# Reading a minibinder's interface with a PilZ domain protein

The starting design is a 73-residue helical minibinder that rests its third and fourth helices against a PilZ domain-containing protein from Brevundimonas.

Target sequence: MSIERRLEPRSAIEGRALIVAPAVEHTCRLIDQSRSGLRIRLDRSVSLPREGFIVDLPTGIATPVQIVWQKGMEAGLKRTGEGATLRGLVPSRLIAVRDAWQRAGGR

Starting binder: QVRALSPAERREFARALRAIGLDADESKRRYNEGDTDEYWALAREIRRRLEAAGLPVQRNMRLLWNYFEYNRQ

In silico complex, binder last:
Amino acid sequence: MSIERRLEPRSAIEGRALIVAPAVEHTCRLIDQSRSGLRIRLDRSVSLPREGFIVDLPTGIATPVQIVWQKGMEAGLKRTGEGATLRGLVPSRLIAVRDAWQRAGGR
Amino acid sequence: QVRALSPAERREFARALRAIGLDADESKRRYNEGDTDEYWALAREIRRRLEAAGLPVQRNMRLLWNYFEYNRQ
């Protein structure tokens, strides 16, 4: 039972997204979000890294995150920085994230 | 869940690394000692070389993930 979750409103969303880390690329769905974090659903039960990026597939916005918990095919993420567009010129760190986004069908 | 590679999986991964011209000990050292940017660069290069060599990319990237994350602990 999580009392803090009752105190923080959540917006229901079902956006297509991608979890990216150096050796990890998994599609997922954003179930909901709040100021403190995100909740996602994976296509299958896989281990997630402790940190990485979540990419909103339609917009190409990559947000750095930490994976706070994982339970079955759902996971909770905490935003650790601001989102950045993968369109246009990106820092060298984000080149791999942009490559993963493009492999998943992003433009 | 991160887990140790089986002996067969370790041999499979080591073979793939040799086929793409990478040294397993140096790659592990770079991962264990490197900053985040170095790990991203190493994974990107391994993926690129696997693609160029026609080797199974998704399979070998999963072996890489388990090998690096388990050994980082």

All structures and binding changes here are computed predictions, with nothing measured at the bench.

On binder helix 3, Trp40 sits in a hydrophobic patch formed by target Val20, Ala21, Pro22, Phe53, Ala96 and Val97. Binder Tyr39 and Ala43 also lean on that proline, while binder Arg44 and Arg47 form salt bridges with target Asp99 and Glu25, respectively. On helix 4, binder Met61, Leu64 and Trp65 gather around target Ala23.

Mutations are always in the binder. Each variant is compared with the parent, meaning the best design so far, and only a variant that beats the parent is carried forward.

## The hydrophobic patch around target Pro22

Mutating tyrosine 39 to phenylalanine removes the hydroxyl from a ring lying against target Pro22. The prediction places this variant about level with the parent. The ring keeps its contact, so the hydroxyl seems to contribute little.

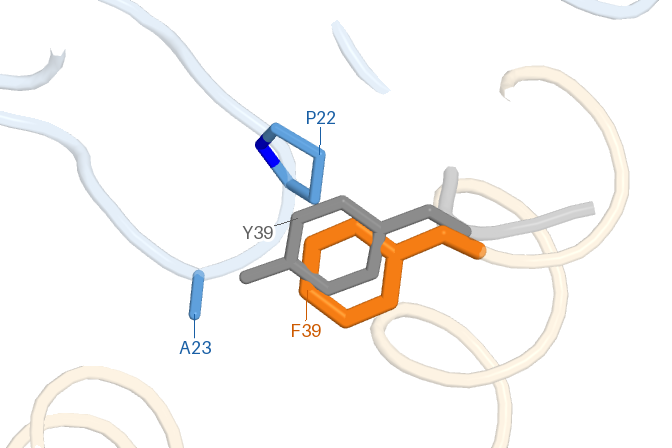
Tyrosine 39 to phenylalanine, with the old side chain gray, the new one orange, and target Pro22 and Ala23 blue. In every panel, a dashed line is a polar contact in that particular model; the description keeps to bonds found in a majority of the models.

Tryptophan 40 to valine puts a small branched side chain where the indole spans the hydrophobic patch. Predicted engagement of the target wanes. No reliable pose emerges, plausibly because valine is too short to cover this surface.

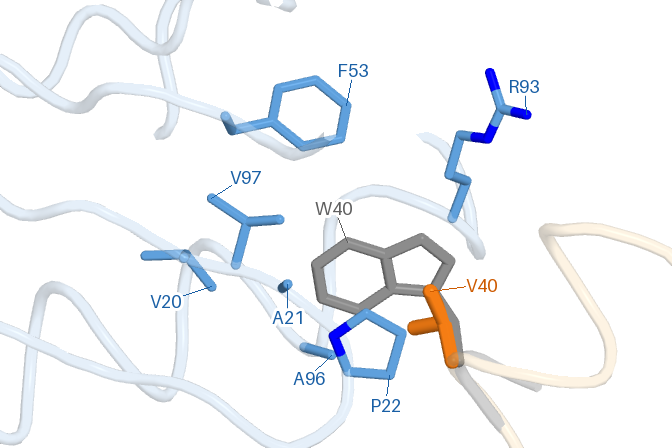
Tryptophan 40 to valine, overlaid on the parent's pose near target Pro22, Phe53 and Val97.

Tryptophan 40 to phenylalanine offers the same patch a smaller aromatic ring. The model reports impaired binding. It cannot place the binder with confidence, so there are no contacts to explain why the ring falls short in this parent.

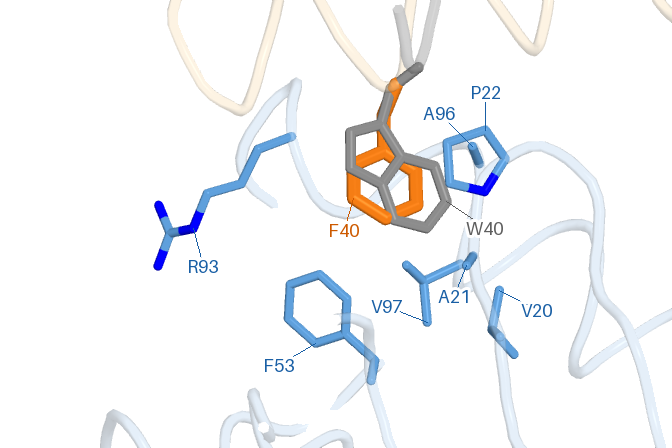
Tryptophan 40 to phenylalanine, beside target Val20, Pro22, Phe53 and Ala96.

## The charged rim and nearby positions

Tyrosine 39 to arginine comes paired with arginine 62 to glutamate. The tyrosine touches target Pro22, while binder Arg62 has no consistent partner. With both mutations, engagement will likely be enhanced, and this variant becomes the parent.

Binder Glu62 forms a salt bridge with target Arg44, and binder Arg39 only grazes the proline. Binder Leu64 and Trp65 let go of target Ala23 and Leu48, respectively. The new charge pair is an attractive explanation, but neither mutation is tested alone.

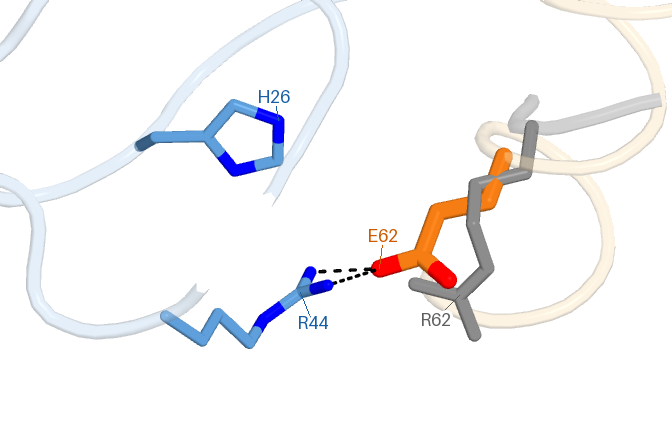
Arginine 62 to glutamate, with target His26 and Arg44.

Alanine 53 to arginine and glutamine 58 to glutamate alter, respectively, a residue with no lasting target contact and one that brushes target Arg44. The pair is predicted to rank roughly alongside the parent. Binder Arg53 finds no partner, and binder Glu58 lies near the like charge of target Glu25. Binder Leu64 regains target Ala23, so small effects may be cancelling.

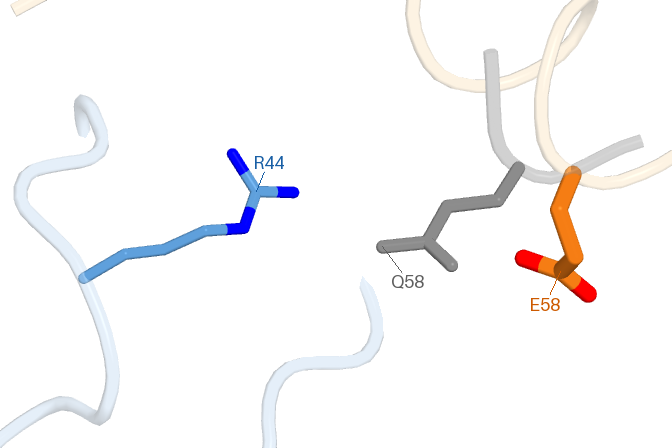
Glutamine 58 to glutamate, with target Arg44.

Alanine 41 to leucine enlarges a helix 3 residue that makes no regular contact with the target. Modelled engagement persists essentially unchanged. Leucine makes none either, which probably explains why the extra hydrophobic surface earns nothing.

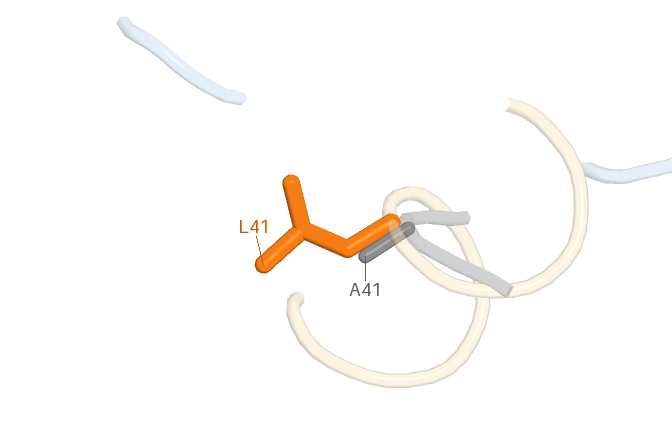
Alanine 41 to leucine, with no target residue near enough to draw.

Arginine 44 to lysine keeps the positive charge on the binder residue paired with target Asp99. The model returns weaker binding. The salt bridge disappears, although binder Trp65 picks up target Ser47 and Leu48. Charge alone appears insufficient, perhaps because lysine lacks arginine's reach and its broad, hydrogen-bonding guanidinium group.

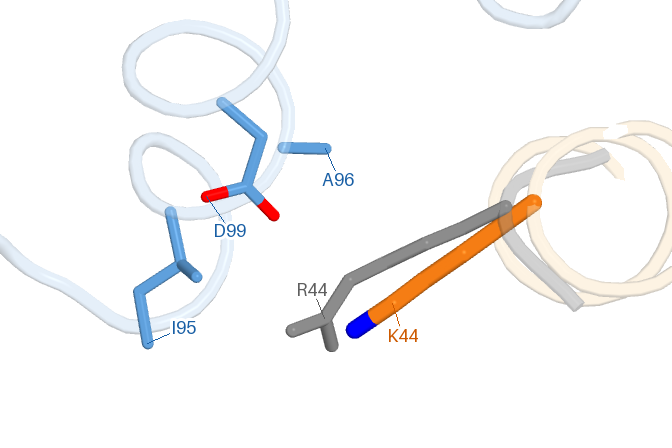
Arginine 44 to lysine, with target Ile95, Ala96 and Asp99.

Arginine 47 to aspartate reverses the charge of a residue that bridges to target Glu25 and lies against target Arg103 despite their like charges. If the binder takes this on, engagement will likely be severely impaired. No trustworthy pose remains. Presumably the short acid replaces attraction to the glutamate with repulsion, and the target's nearby arginine cannot compensate.

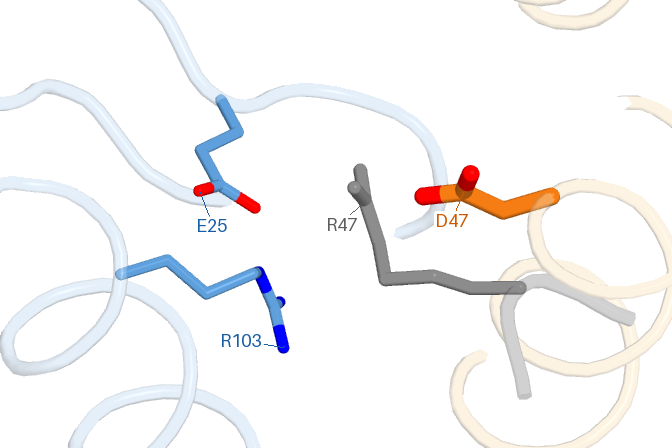
Arginine 47 to aspartate, with target Glu25 and Arg103.

Glutamine 1 to glutamate changes the N-terminal residue, which makes a backbone hydrogen bond with target Ser47. The calculation puts it about even with the parent. The bond survives, as you might expect if it depends little on the side chain.

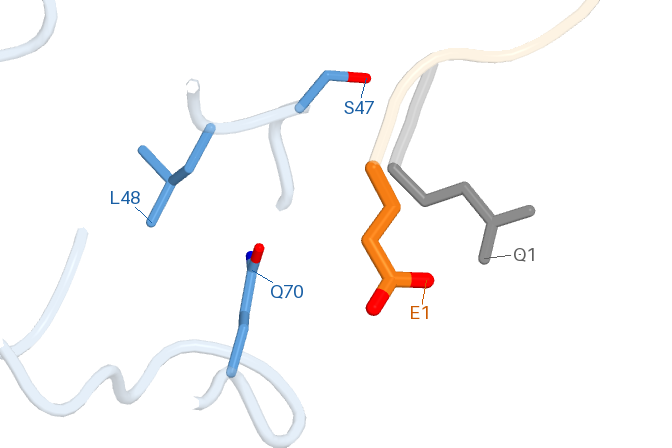
Glutamine 1 to glutamate, with target Ser47, Leu48 and Gln70.

## Packing against target Pro22 and Ala23

Alanine 43 to tryptophan is combined with glutamine 58 to glutamate. The alanine sits against target Pro22, and the glutamine skims target Arg44. Predicted engagement falls sharply, and the model settles on no dependable pose. Binder Glu58 is tolerated in the earlier pairing, so suspicion falls on tryptophan crowding a space suited to a methyl group.

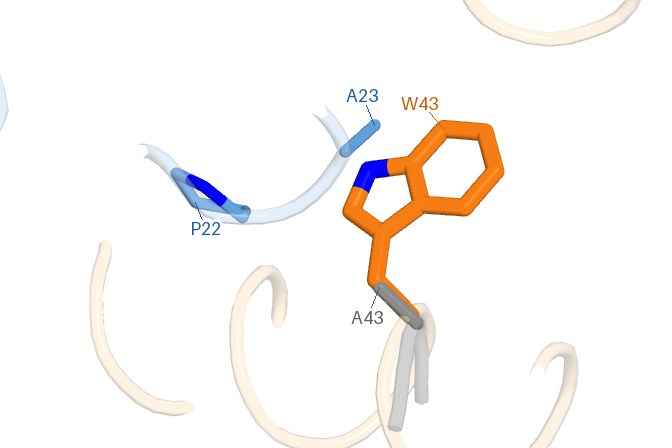
Alanine 43 to tryptophan, with target Pro22 and Ala23.

Tryptophan 40 to phenylalanine is now made in the parent carrying Arg39 and Glu62, where the indole still covers the hydrophobic patch. The model indicates greatly improved binding, and this becomes the parent.

Binder Phe40 touches the same target residues as the tryptophan. Binder Tyr31 gains target Pro22 and binder Arg44 gains target Ile95, while binder Glu62 loses its salt bridge. The smaller ring may let neighbouring side chains settle closer. Since the same mutation ranks lower in the starting design, its value evidently depends on the surrounding sequence.

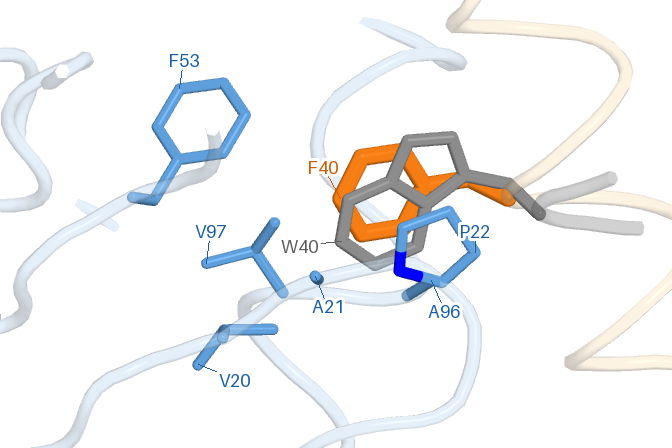
Tryptophan 40 to phenylalanine, among target Val20, Ala21, Pro22, Phe53, Ala96 and Val97.

Valine 2 to histidine comes with methionine 61 to phenylalanine. The valine has a backbone hydrogen bond with target Ser47, and the methionine rests on target Ala23. With both in place, engagement is expected to suffer badly.

Binder His2 only brushes target Ser47 and Leu48, while binder Phe61 keeps the alanine contact. Binder Arg44 slips off target Ile95 and Ala96, and binder Trp65 off target Ala21, although the binder's Glu62 bridge and Leu64 contact return. This suggests a shifted fit, which either mutation could cause.

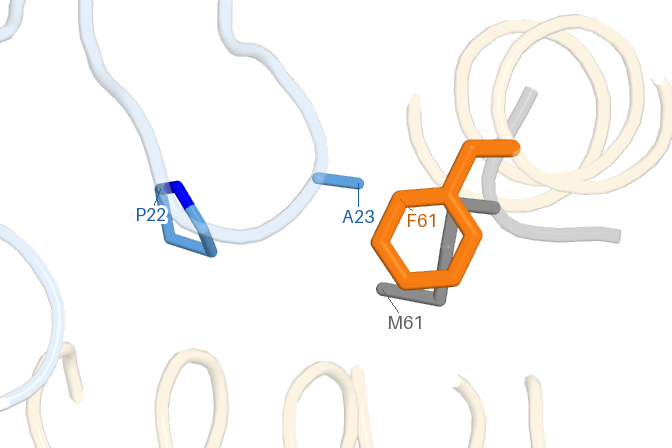
Methionine 61 to phenylalanine, with target Pro22 and Ala23.

Phenylalanine 40 to valine takes the aromatic ring out of the hydrophobic patch. The prediction ranks it far below the parent, with no convincing pose. Valine has now lost in two backgrounds, supporting the idea that this patch needs a broader side chain.

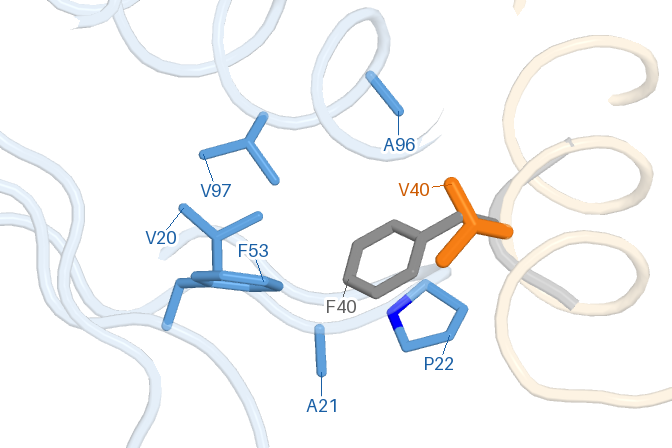
Phenylalanine 40 to valine, overlaid on the parent's pose near target Pro22, Phe53 and Val97.

## The binder's termini

Glutamine 1 to asparagine shortens the residue that shares a backbone hydrogen bond with target Ser47. Computed engagement holds about steady. The bond is again retained, suggesting that this side chain matters little.

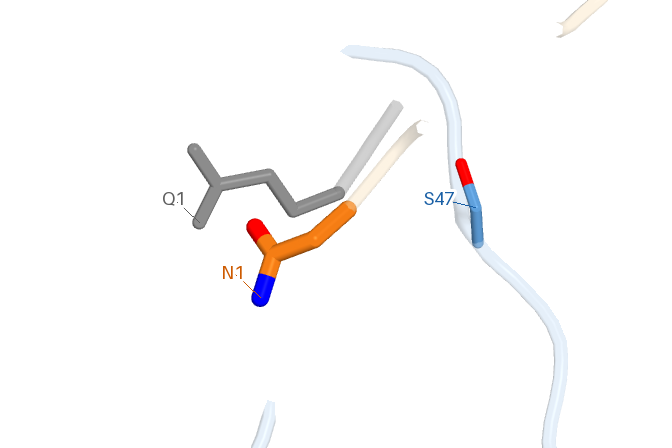
Glutamine 1 to asparagine, with target Ser47.

Arginine 72 to tryptophan changes a C-terminal loop residue with no stable target contact. The model predicts much poorer binding. Tryptophan finds no partner either, and the only loss is between binder Trp65 and target Ala21. The contacts do not explain so large a drop.

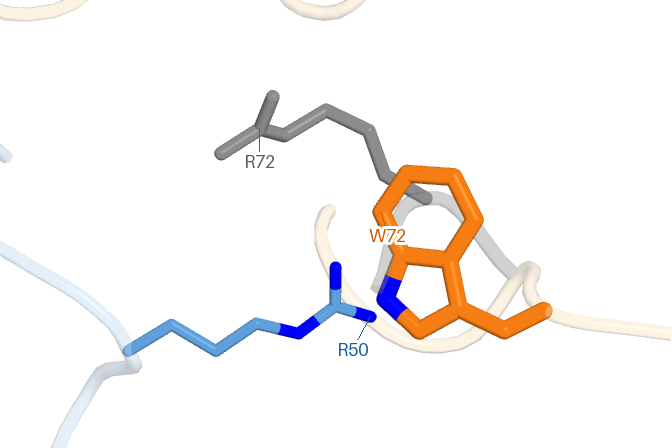
Arginine 72 to tryptophan near target Arg50, with the parent overlaid on the variant's pose.

## The contact faces of helices 3 and 4

Arginine 39 to leucine replaces a charged residue that, in this parent, lies against target Pro22. If the binder adopts it, engagement will likely be much reduced.

Leucine still touches the proline, but binder Tyr31 loses it and binder Trp65 leaves target Ala21. The binder regains its Glu62 bridge and adds a hydrogen bond from Trp65 to the backbone of target Ser47, apparently without making up the difference. Arginine may support the overall seating in a way that a shorter, branched side chain cannot.

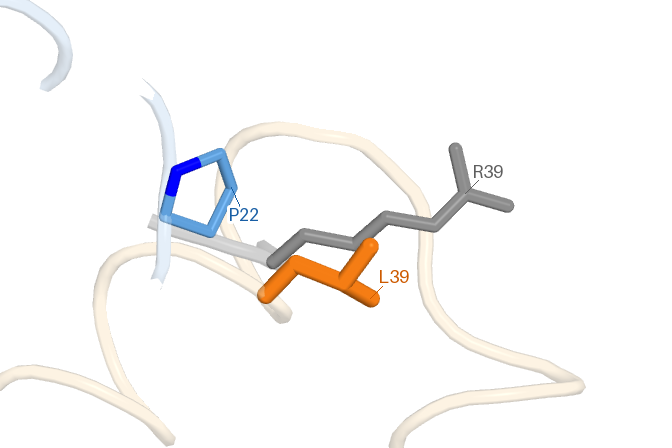
Arginine 39 to leucine, with target Pro22.

Arginine 44 to aspartate is paired with methionine 61 to histidine. The arginine lies along target Ile95 and Ala96 and bridges to target Asp99, while the methionine touches target Ala23. The calculation places the pair far beneath the parent.

Binder Asp44 now faces the like charge of target Asp99, and binder His61 keeps the alanine contact. Helix 4 contacts rearrange, binder Tyr31 leaves target Pro22, and binder Arg47 loses its salt bridge. Repulsion and the loss of both bridges are plausible causes, though the histidine's share cannot be separated.

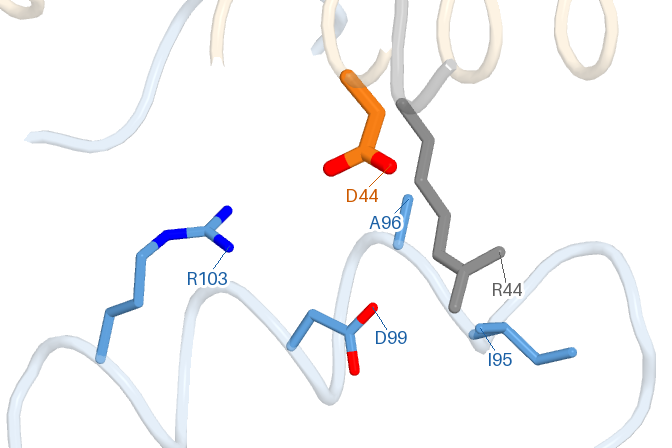
Arginine 44 to aspartate, with target Ile95, Ala96, Asp99 and Arg103.

Tryptophan 65 to asparagine puts a small amide in place of a ring touching target Ala21, Ala23, Val24 and Pro49. Predicted engagement strengthens, and the mutation is kept.

Binder Asn65 still touches target Val24 and hydrogen bonds to the backbone of target Ser47. Binder Asn66 also bonds to that serine as binder Val2 releases it. Binder Leu64 returns to target Ala23, and binder Gln1 adds a backbone hydrogen bond with target Gln70. A compact polar residue probably suits the exposed backbone of this loop and leaves room for its neighbours.

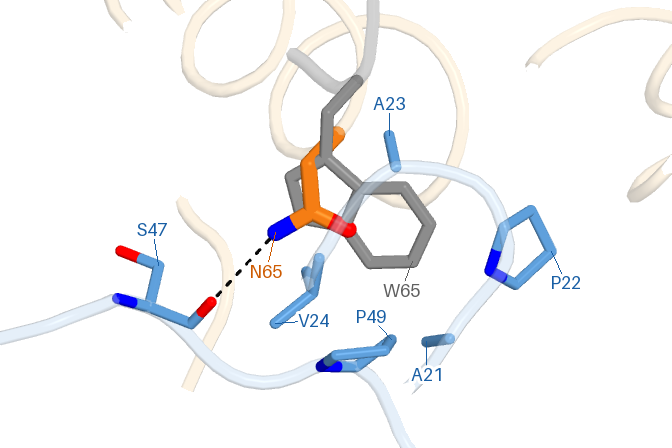
Tryptophan 65 to asparagine, with target Ala23, Val24, Ser47 and Pro49.

## What this target wants

The best design overall carries tyrosine 39 to arginine, tryptophan 40 to phenylalanine, arginine 62 to glutamate and tryptophan 65 to asparagine. Its predicted binding is far better than the starting design's, and its interface is modelled with confidence.

Best binder: QVRALSPAERREFARALRAIGLDADESKRRYNEGDTDERFALAREIRRRLEAAGLPVQRNMELLNNYFEYNRQ

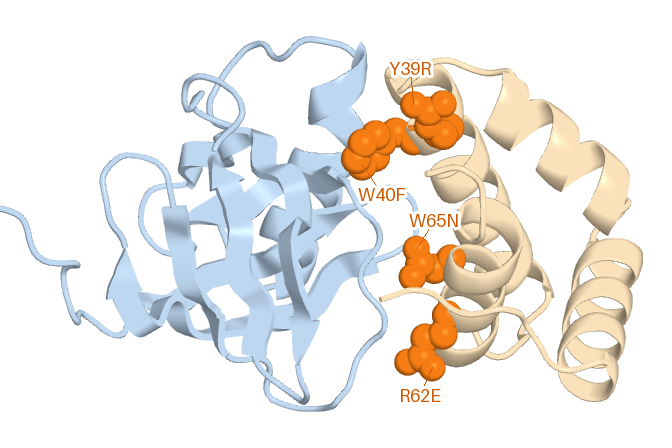
The whole final complex, with the target pale blue, the binder pale orange and side chains that differ from the start as orange spheres.

The predictions favor an aromatic ring at binder position 40, covering the patch around target Pro22, Phe53 and Val97. Phenylalanine does best once the binder has Arg39 and Glu62, tryptophan does better without them, and valine suits neither setting. Beside the ring, they favor arginine over leucine at 39 and probably a small residue at 43.

At the rim, they favor arginines at binder positions 44 and 47, facing target Asp99 and Glu25. Avoid acids there, and even lysine at 44. The binder's Glu62 bridge looks dispensable, since the best design lacks it.

Toward the C-terminus, the predictions favor asparagine at binder position 65 for hydrogen bonding to the target's Ser47 loop. Binder Met61 is sensible to keep, although its replacements appear only in pairs. Extra bulk away from the contacts is best avoided: leucine at 41 brings no predicted gain, and tryptophan at 72 carries a large predicted cost.